The target was pyridoxamine 5'-phosphate oxidase: MRGSDCLPYCERMAFDPSDVPAFVAFVRAEAQGVVATVSPSGAPEAALVGIAALDDGTLVFDTLVGSRKAENLRHDHRIAVVIGTDGAVSAQIDGFGTIVRGTLREEYGGAYNEQFPGSRALDPDFAVVVVRPAWVRVYDASATPARVTESRW

The starting nanobody, numbered sequentially along its chain, was: QVQLVESGGGLVQTGDSLRLSCAASGRTLEILVMGWFRQAPGKERELVAAIFLGTGRPYYADFAKGRFTISRDNAKNMLYLRMSSLKPEDTAVYYCAASSDPGVITDPEEYKYWGQGTQVTVSS

A model of the two together, with the target as the first chain:
């Protein structure tokens, strides 16, 4: 979908990476992103997931318990996320991903399901992953030259 | 790695209010829950209140509901407990605690980081 074919609400606006409410709005509007995890051998691995954002910028996604993402996160909590893969603005996030259990699984998986009605994040076969962003970079290709801003959280 | 420092305890009278503060520092990025525990003489530590980081949802022990309010200032990395309508039964050492993933939120063994505690004494 092109910006000229979907005016004025299809294009996501660039935002200040230190503006947490703006970051949250951007993530919620995109609703998905690519997560990158590290295998036990140190290899980068990436996958597309649905992503929810909480008011403080915390991200949540689900994945099958036996998935490569889940296996990788059990060994290495480092994670990168890219959101905004089909527009002029994208966000790049580095952070830490935790597979949560017990009470936290119920709390964060519930928050994910509120943003994705019909999701099965709390089914036994699914893991709930909570991502705490440490660094956010915004790339804006609509500017000339392209504008890059970043913030450490 | 994570240091927690409580303040605000003291001697007060029945019916008074008191605000406890906890400053968090160090590598706090993986912390997902912060809370307050208390321990009265001869008793085990018990959860008073907790807050889920991200959602901001509080959890309260039954004795605290309606009297205590937990809150957090993310910008200052501060956790607060406002206690009102204090009773002699609230006399205890109050501890700030933090965890990356407590399976049972009320279980003190699920919390890795602890402050040294602040004494609250409520006289009749």
């Amino acid at each position: 979908m092109r910006g000229s074919d979907c005016l004025p609400y299809c294009e996501r606006m660039a935002f200040d990476p230190s503006d947490v409410p703006a970051f949250v709005a951007f993530v919620r509007a995109e609703a998905q992103g690519v997560v990158a995890t590290v295998s036990p051998s140190g290899a980068p691995e990436a996958a597309l997931v649905g992503i929810a954002a909480l008011d403080d910028g915390t991200l949540v996604f689900d994945t099958l318990v036996g998935s490569r993402k889940a296996e990788n996160l059990r060994h290495d909590h480092r994670i990168a996320v890219v959101i905004g893969t089909d527009g002029a603005v994208s966000a790049q996030i580095d952070g830490f991903g935790t597979i949560v259990r017990g009470t936290l699984r119920e709390e964060y998986g519930g928050a994910y399901n509120e943003q994705f009605p019909g999701s099965r994040a709390l089914d036994p076969d699914f893991a709930v992953v909570v991502v705490r962003p440490a660094w956010v970079r915004v790339y804006d290709a609509s500017a000339t030259p392209a504008r890059v801003t970043e913030s450490r959280w | 790695q994570v240091q927690l420092v409580e303040s605000g305890g003291g001697l007060v009278q029945t019916g008074d209010s008191l605000r406890l503060s906890c400053a968090a520092s160090g590598r706090t990025l993986e912390i997902l829950v912060m809370g307050w525990f208390r321990q009265a003489p001869g008793k085990e530590r018990e959860l008073v209140a907790a807050i889920f980081l991200g959602t901001g949802r509080p959890y309260y022990a039954d004795f605290a509901k309606g009297r205590f309010t937990i809150s957090r200032d993310n910008a200052k990395n501060m956790l607060y407990l406002r206690m009102s309508s204090l009773k002699p039964e609230d006399t205890a050492v109050y501890y700030c605690a933090a965890s990356s993933d407590p399976g049972v939120i009320t279980d003190p063994e699920e919390y890795k980081y602890w402050g040294q505690g602040t004494q609250v004494t409520v006289s009749s």

All structures and binding outcomes described here were computed, not measured.

L29F, in CDR1, left predicted binding about the same. Like the leucine, Phe29 lay against target Phe96 and Ala134. Its backbone hydrogen bond to target Arg132 disappeared, but binder Ile31 formed one instead and binder Leu53 gained contact with that arginine, perhaps compensating. The starting design remained the running best.

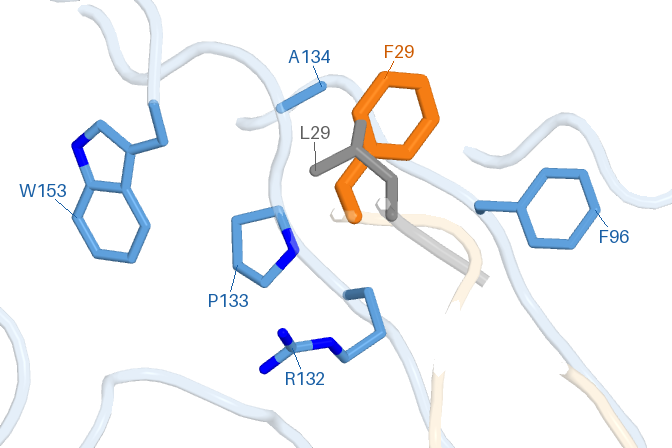
L29F near target Phe96, Arg132 and Ala134, with the old side chain gray, the new one orange and target residues blue. Dashes in these pictures mark polar contacts in a single prediction; the text goes by what most predictions agree on, which may be fewer bonds.

L53W+P108E ranked far worse, and the complex could not be modelled reliably. Binder Leu53, in CDR2, had hydrogen-bonded through its backbone to target Tyr108, while binder Pro108, in CDR3, had no consistent contact. Tryptophan may have been too bulky, or losing proline may have loosened CDR3; the effects could not be separated.

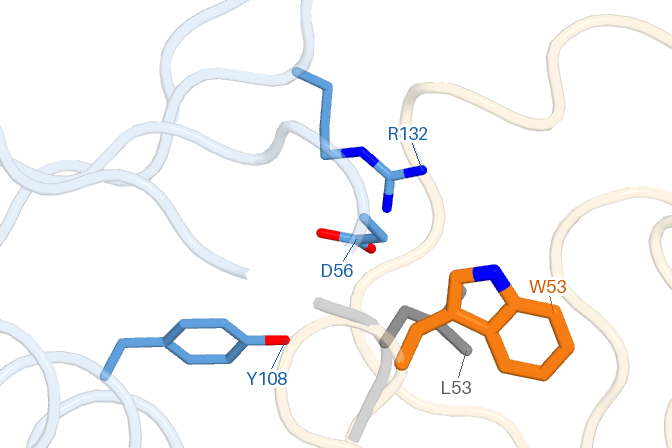
L53W with target Asp56, Tyr108 and Arg132.

With G103D in CDR3, computed binding went down. The glycine had only grazed target Arg101, Gly102 and Thr103. Asp103 formed backbone hydrogen bonds with target Thr103, but binder Asp101 lost contact with target Val100. The added charge may have unsettled the loop, although the contacts gave no clear explanation.

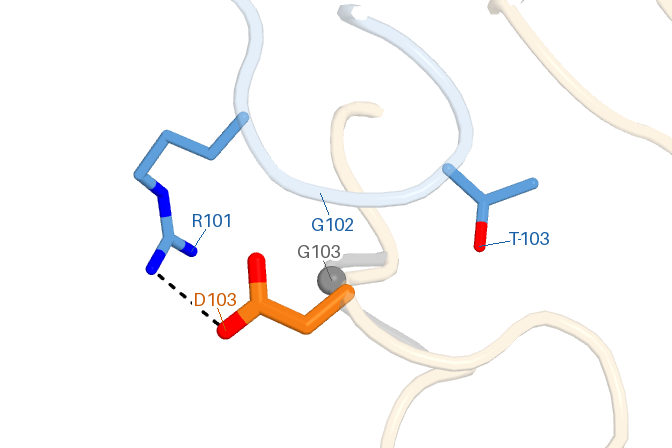
G103D beside target Arg101, Gly102 and Thr103.

G54S was predicted to diminish binding greatly. Binder Gly54, in CDR2, had made a backbone hydrogen bond to target Asp56. Serine hydrogen-bonded to target Asp56, Thr58, Arg132 and Tyr108, but binder Leu32 and Leu53 both lost their backbone bonds to that tyrosine. Even a small side chain apparently rearranged the loop at a cost that its new bonds did not repay.

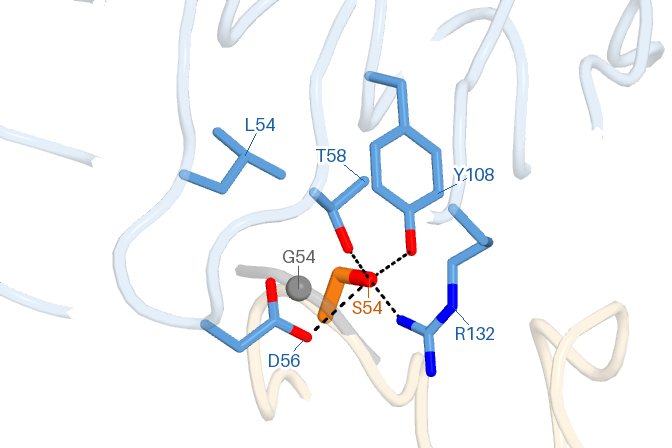
G54S among target Asp56, Thr58, Tyr108 and Arg132.

I105D ranked far worse and yielded no dependable binding arrangement. Binder Ile105, in CDR3, had only brushed target Thr103, too little contact to explain the result. The isoleucine may have supported the loop's shape in a way that a charged residue could not.

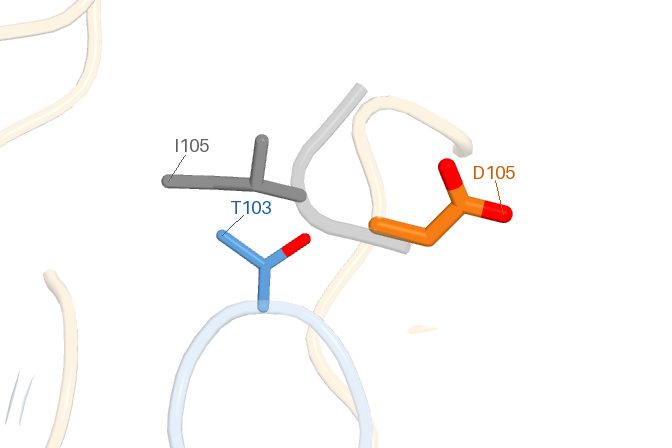
I105D near target Thr103.

Predicted binding was also much weaker for T55D, whose placement on the target was uncertain. Binder Thr55, in CDR2, had rested against target Glu107 and Tyr108 and hydrogen-bonded to the glutamate. Aspartate probably turned this favorable pairing into repulsion between carboxylates.

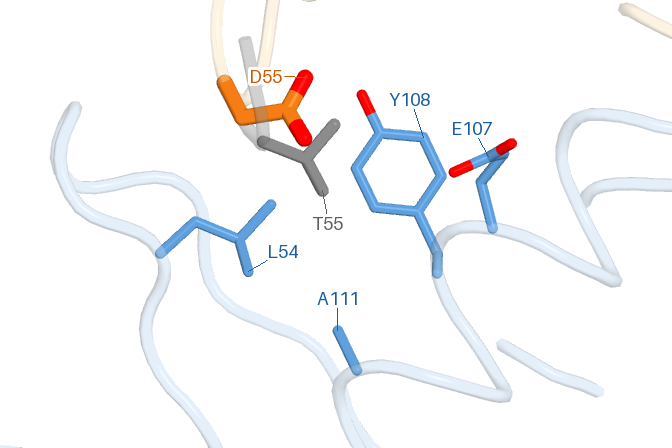
T55D with target Glu107, Tyr108 and Ala111.

D101L lowered computed binding. Binder Asp101, in CDR3, had touched target Val100 and held target Arg101 through a salt bridge and hydrogen bonds involving the backbone. Leucine lost these interactions and merely skimmed target Leu104, suggesting that the position needed a side chain capable of hydrogen bonding.

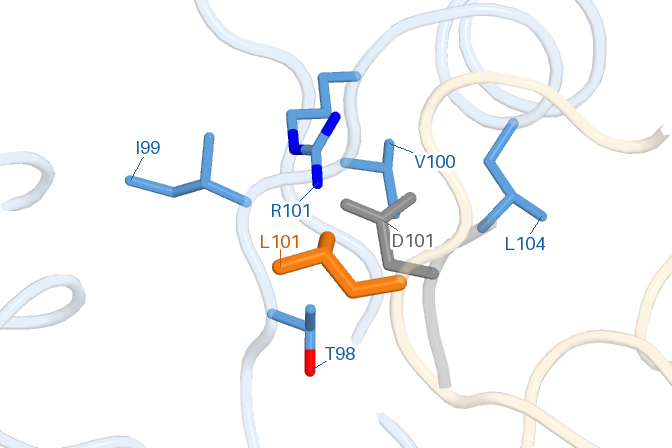
D101L with target Val100, Arg101 and Leu104.

S100T+K112D, both in CDR3, ranked better and became the running best. Binder residue 100 made only marginal contact with target Leu104 before and after, and residue 112 had no persistent contact in either form. Binder Leu29 gained contact with target Arg132. An indirect effect on loop shape or charge was plausible, but neither mutation could be credited alone.

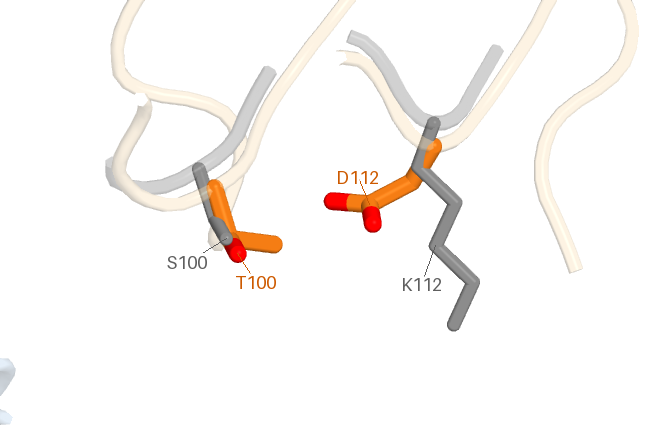
S100T+K112D, with no target residue close enough to be drawn.

Computed binding fell sharply with I31D, and no reliable complex emerged. Binder Ile31, in CDR1, had lightly touched target Arg132. Although aspartate could in principle pair with an arginine, the result suggested that isoleucine mattered more for shaping CDR1 than for contacting the target.

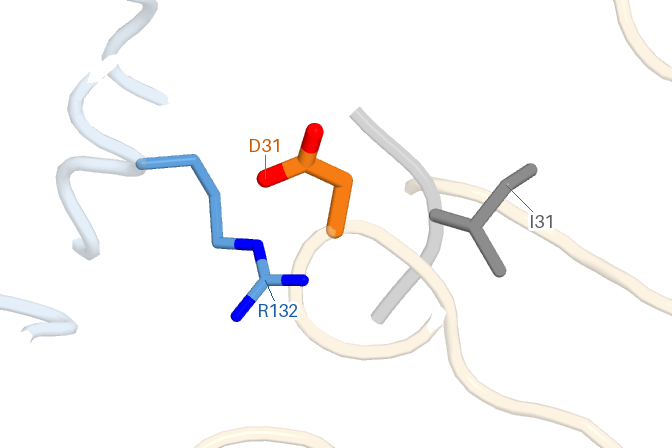
I31D laid onto the earlier design's pose, with target Arg132.

L53I was predicted to boost binding and was carried forward. Binder Ile53 retained the leucine's backbone hydrogen bond to target Tyr108, and binder Asp101 gained contact with target Thr98. The branched, nonpolar side chain may have settled CDR2 more favorably, but its own contacts did not account for the gain.

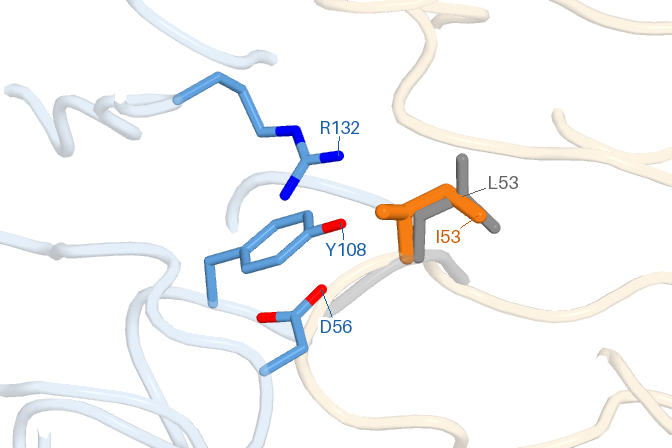
L53I with target Asp56, Tyr108 and Arg132.

I53T+V104I ranked worse than the new running best. Binder Thr53 exchanged the backbone bond to target Tyr108 for a hydrogen bond to target Arg132. Binder Leu32 also lost its bond to the tyrosine, and binder Gly54 switched to it from target Asp56. In CDR3, Ile104 just reached target Thr103, where valine had made no consistent contact. The rearrangement around CDR2 was a possible cause, though neither mutation was tested alone.

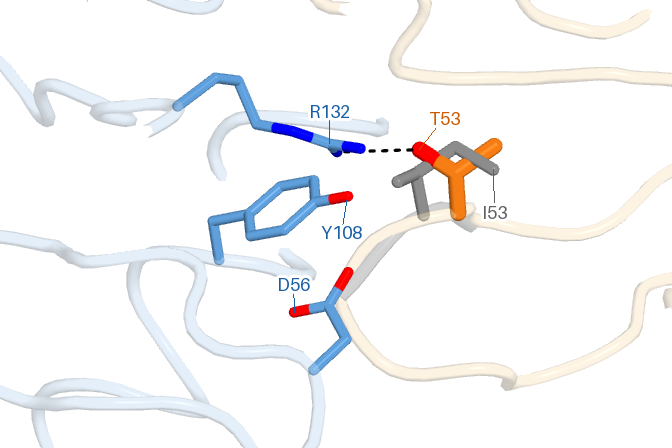
I53T with target Asp56, Tyr108 and Arg132.

D101N gave stronger predicted binding and became the running best. Binder Asn101 gave up the aspartate's salt bridge and some other contacts with target Arg101 and Val100. It kept the contact with target Thr98 and a backbone hydrogen bond to target Arg101, and added a bond to the backbone of target Ile99. Unlike aspartate or leucine, asparagine has a side-chain hydrogen-bond donor, which may have suited this strand better than a negative charge.

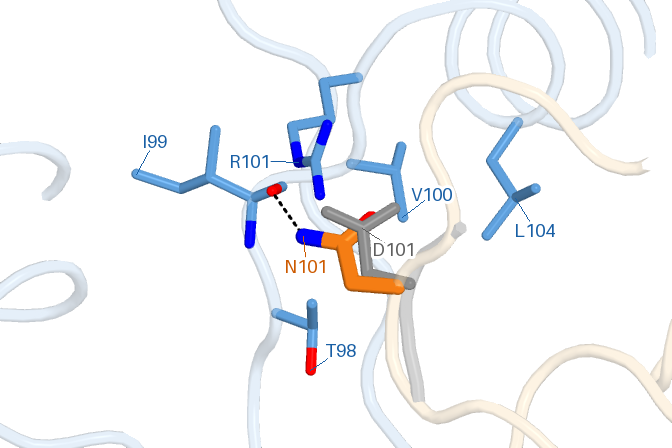
D101N with target Thr98, Ile99, Val100 and Arg101.

For L32H+R57L, computed binding went down steeply and the binder could not be placed with confidence. Binder Leu32, in CDR1, had nestled among target Thr98, Leu104, Val130 and Arg132, with a backbone bond to target Tyr108. Binder Arg57, in CDR2, had formed a salt bridge with target Glu107. Either putting polar histidine in a largely nonpolar site or removing the charge pair could have been responsible.

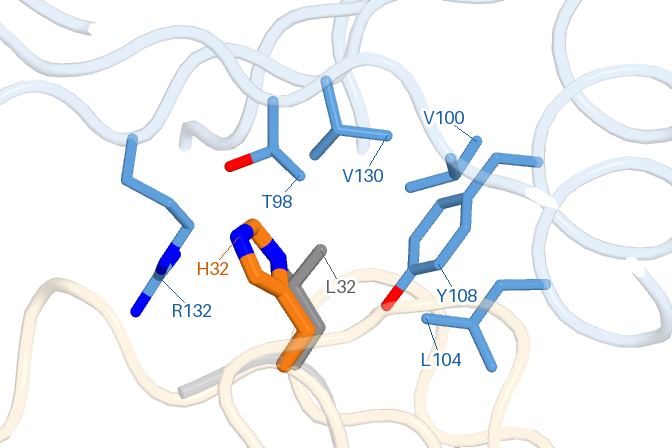
L32H laid onto the earlier design's pose, with target Thr98, Leu104, Tyr108, Val130 and Arg132.

L29A+N101P ranked far worse. Binder Ala29 kept contact with target Phe96 and the backbone bond to target Arg132, but lost the leucine's packing against target Arg132, Pro133 and Ala134. Binder Pro101, which cannot donate a hydrogen bond, retained none of the asparagine's contacts, and binder Glu110 lost its salt bridge with target Arg101. Both loops gave up interactions, so the decline could not be assigned to one mutation.

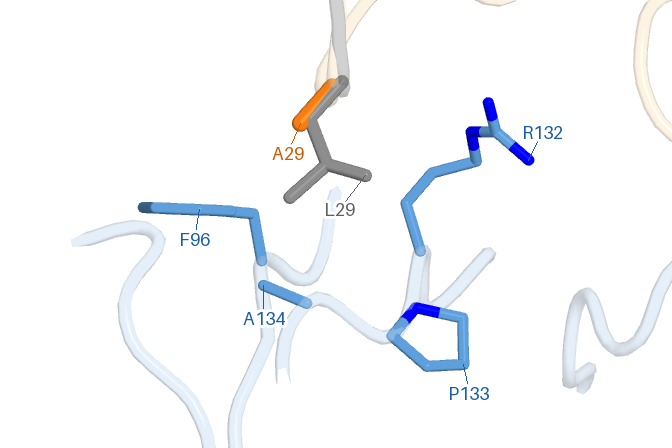
L29A with target Phe96, Arg132, Pro133 and Ala134.

V104D made little difference to predicted binding and was not retained. Both valine and aspartate at this CDR3 position only grazed target Thr103. The side chain was probably exposed enough to accommodate a charge.

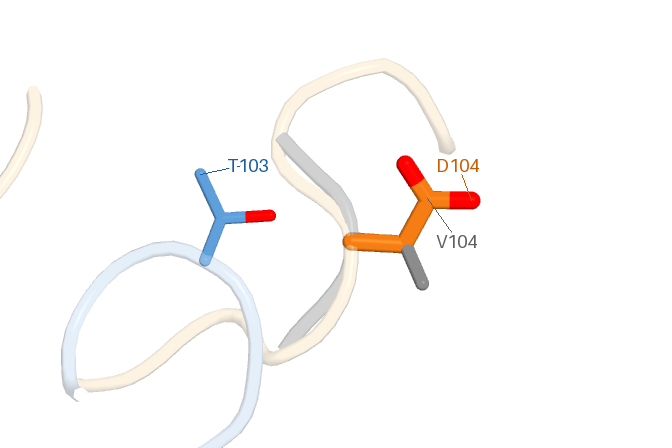
V104D near target Thr103.

I31P was predicted to diminish binding severely. Binder Pro31 touched target Arg132 as lightly as isoleucine had, but binder Leu29 lost its packing against target Arg132, Pro133 and Ala134. Together with I31D, this suggested that Ile31 helped hold CDR1 in a shape that presented its neighbors to the target.

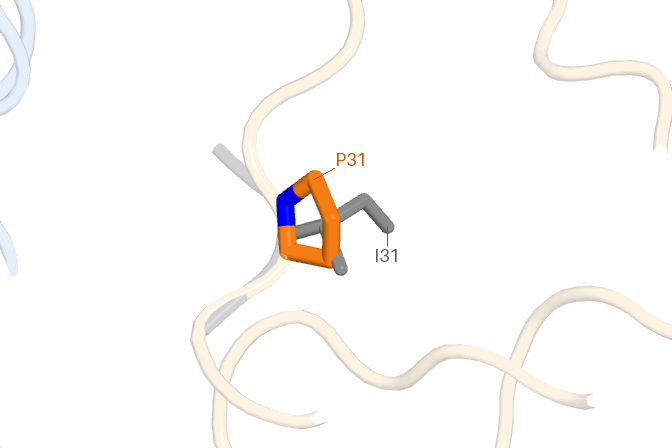
I31P, with no target residue close enough to be drawn.

G54K produced much weaker predicted binding. Binder Lys54 lay against target Thr58 and Tyr108, and its backbone bonded to the tyrosine instead of target Asp56. Binder Leu29 meanwhile lost contact with target Phe96, Pro133 and Ala134. Since serine had also ranked far worse, the site appeared to need glycine's small size or backbone flexibility.

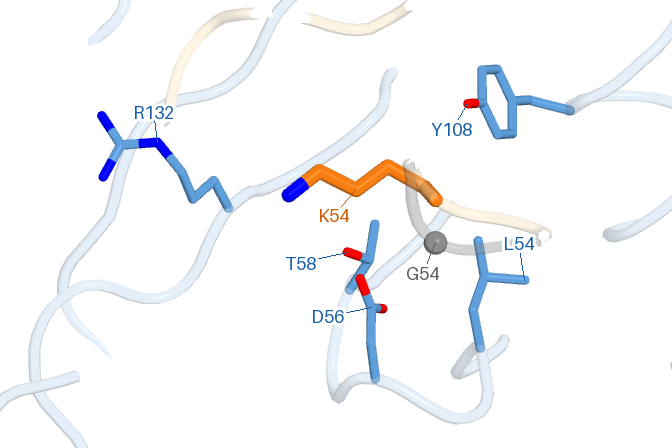
G54K among target Asp56, Thr58, Tyr108 and Arg132.

G103W ranked about level with the running best and was not adopted. Binder Gly103 by then made backbone hydrogen bonds with target Thr103, which tryptophan preserved while adding contact with target Arg101 and Gly102. Binder Asn101 also gained packing against that arginine, but binder Glu110 lost its salt bridge to it, possibly cancelling the gains.

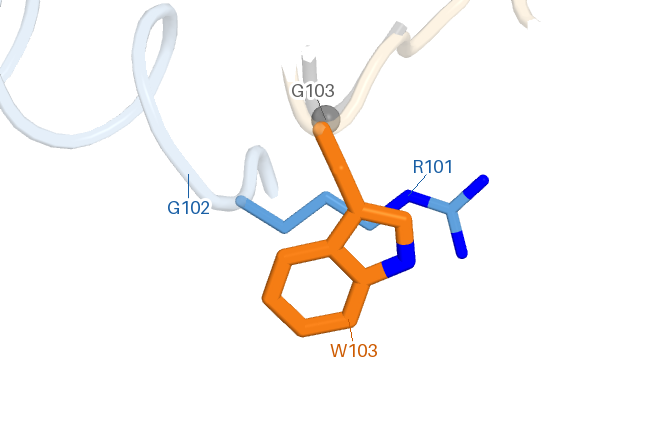
G103W beside target Arg101 and Gly102.

The best design overall carried L53I+S100T+D101N+K112D. It ranked far better than the start, and its interface was predicted with confidence. Its sequence was: QVQLVESGGGLVQTGDSLRLSCAASGRTLEILVMGWFRQAPGKERELVAAIFIGTGRPYYADFAKGRFTISRDNAKNMLYLRMSSLKPEDTAVYYCAASTNPGVITDPEEYDYWGQGTQVTVSS

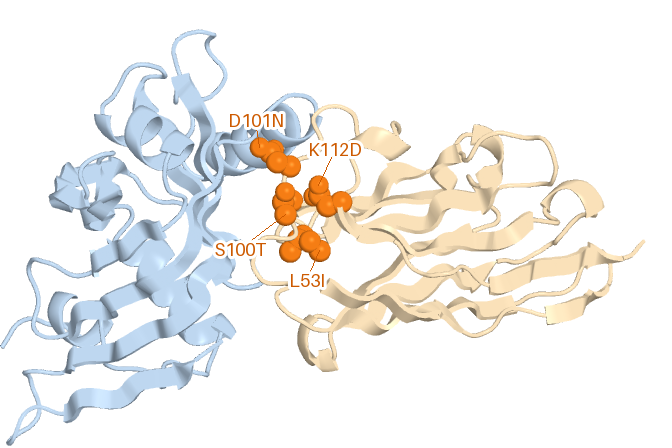
The final complex, with the target pale blue, the binder pale orange and side chains differing from the start as orange spheres.

In CDR1, the predictions favored a sizeable hydrophobic residue at binder position 29, against target Phe96 and Ala134, and retained Leu32 against target Leu104 and Val130. In CDR2, they favored Ile53 and Gly54, with backbone bonds to target Tyr108 and Asp56, respectively. Binder Phe52 covered target Thr103, Leu104 and Glu107, while binder Thr55 and Arg57 supplied that glutamate with a hydrogen bond and a positive charge. In CDR3, they favored neutral, polar Asn101 along target Thr98 to Arg101, with binder Glu110 providing the salt bridge. Thr100 and Asp112 were supported only as a pair.

The predictions disfavored serine or lysine at binder position 54, aspartate at 31, 55, 103 or 105, proline at 31 and leucine at 101. Overall, they favored preserving hydrophobic packing and backbone hydrogen bonds, along with lightly contacting residues such as binder Ile31 and Ile105 that probably kept the loops in shape.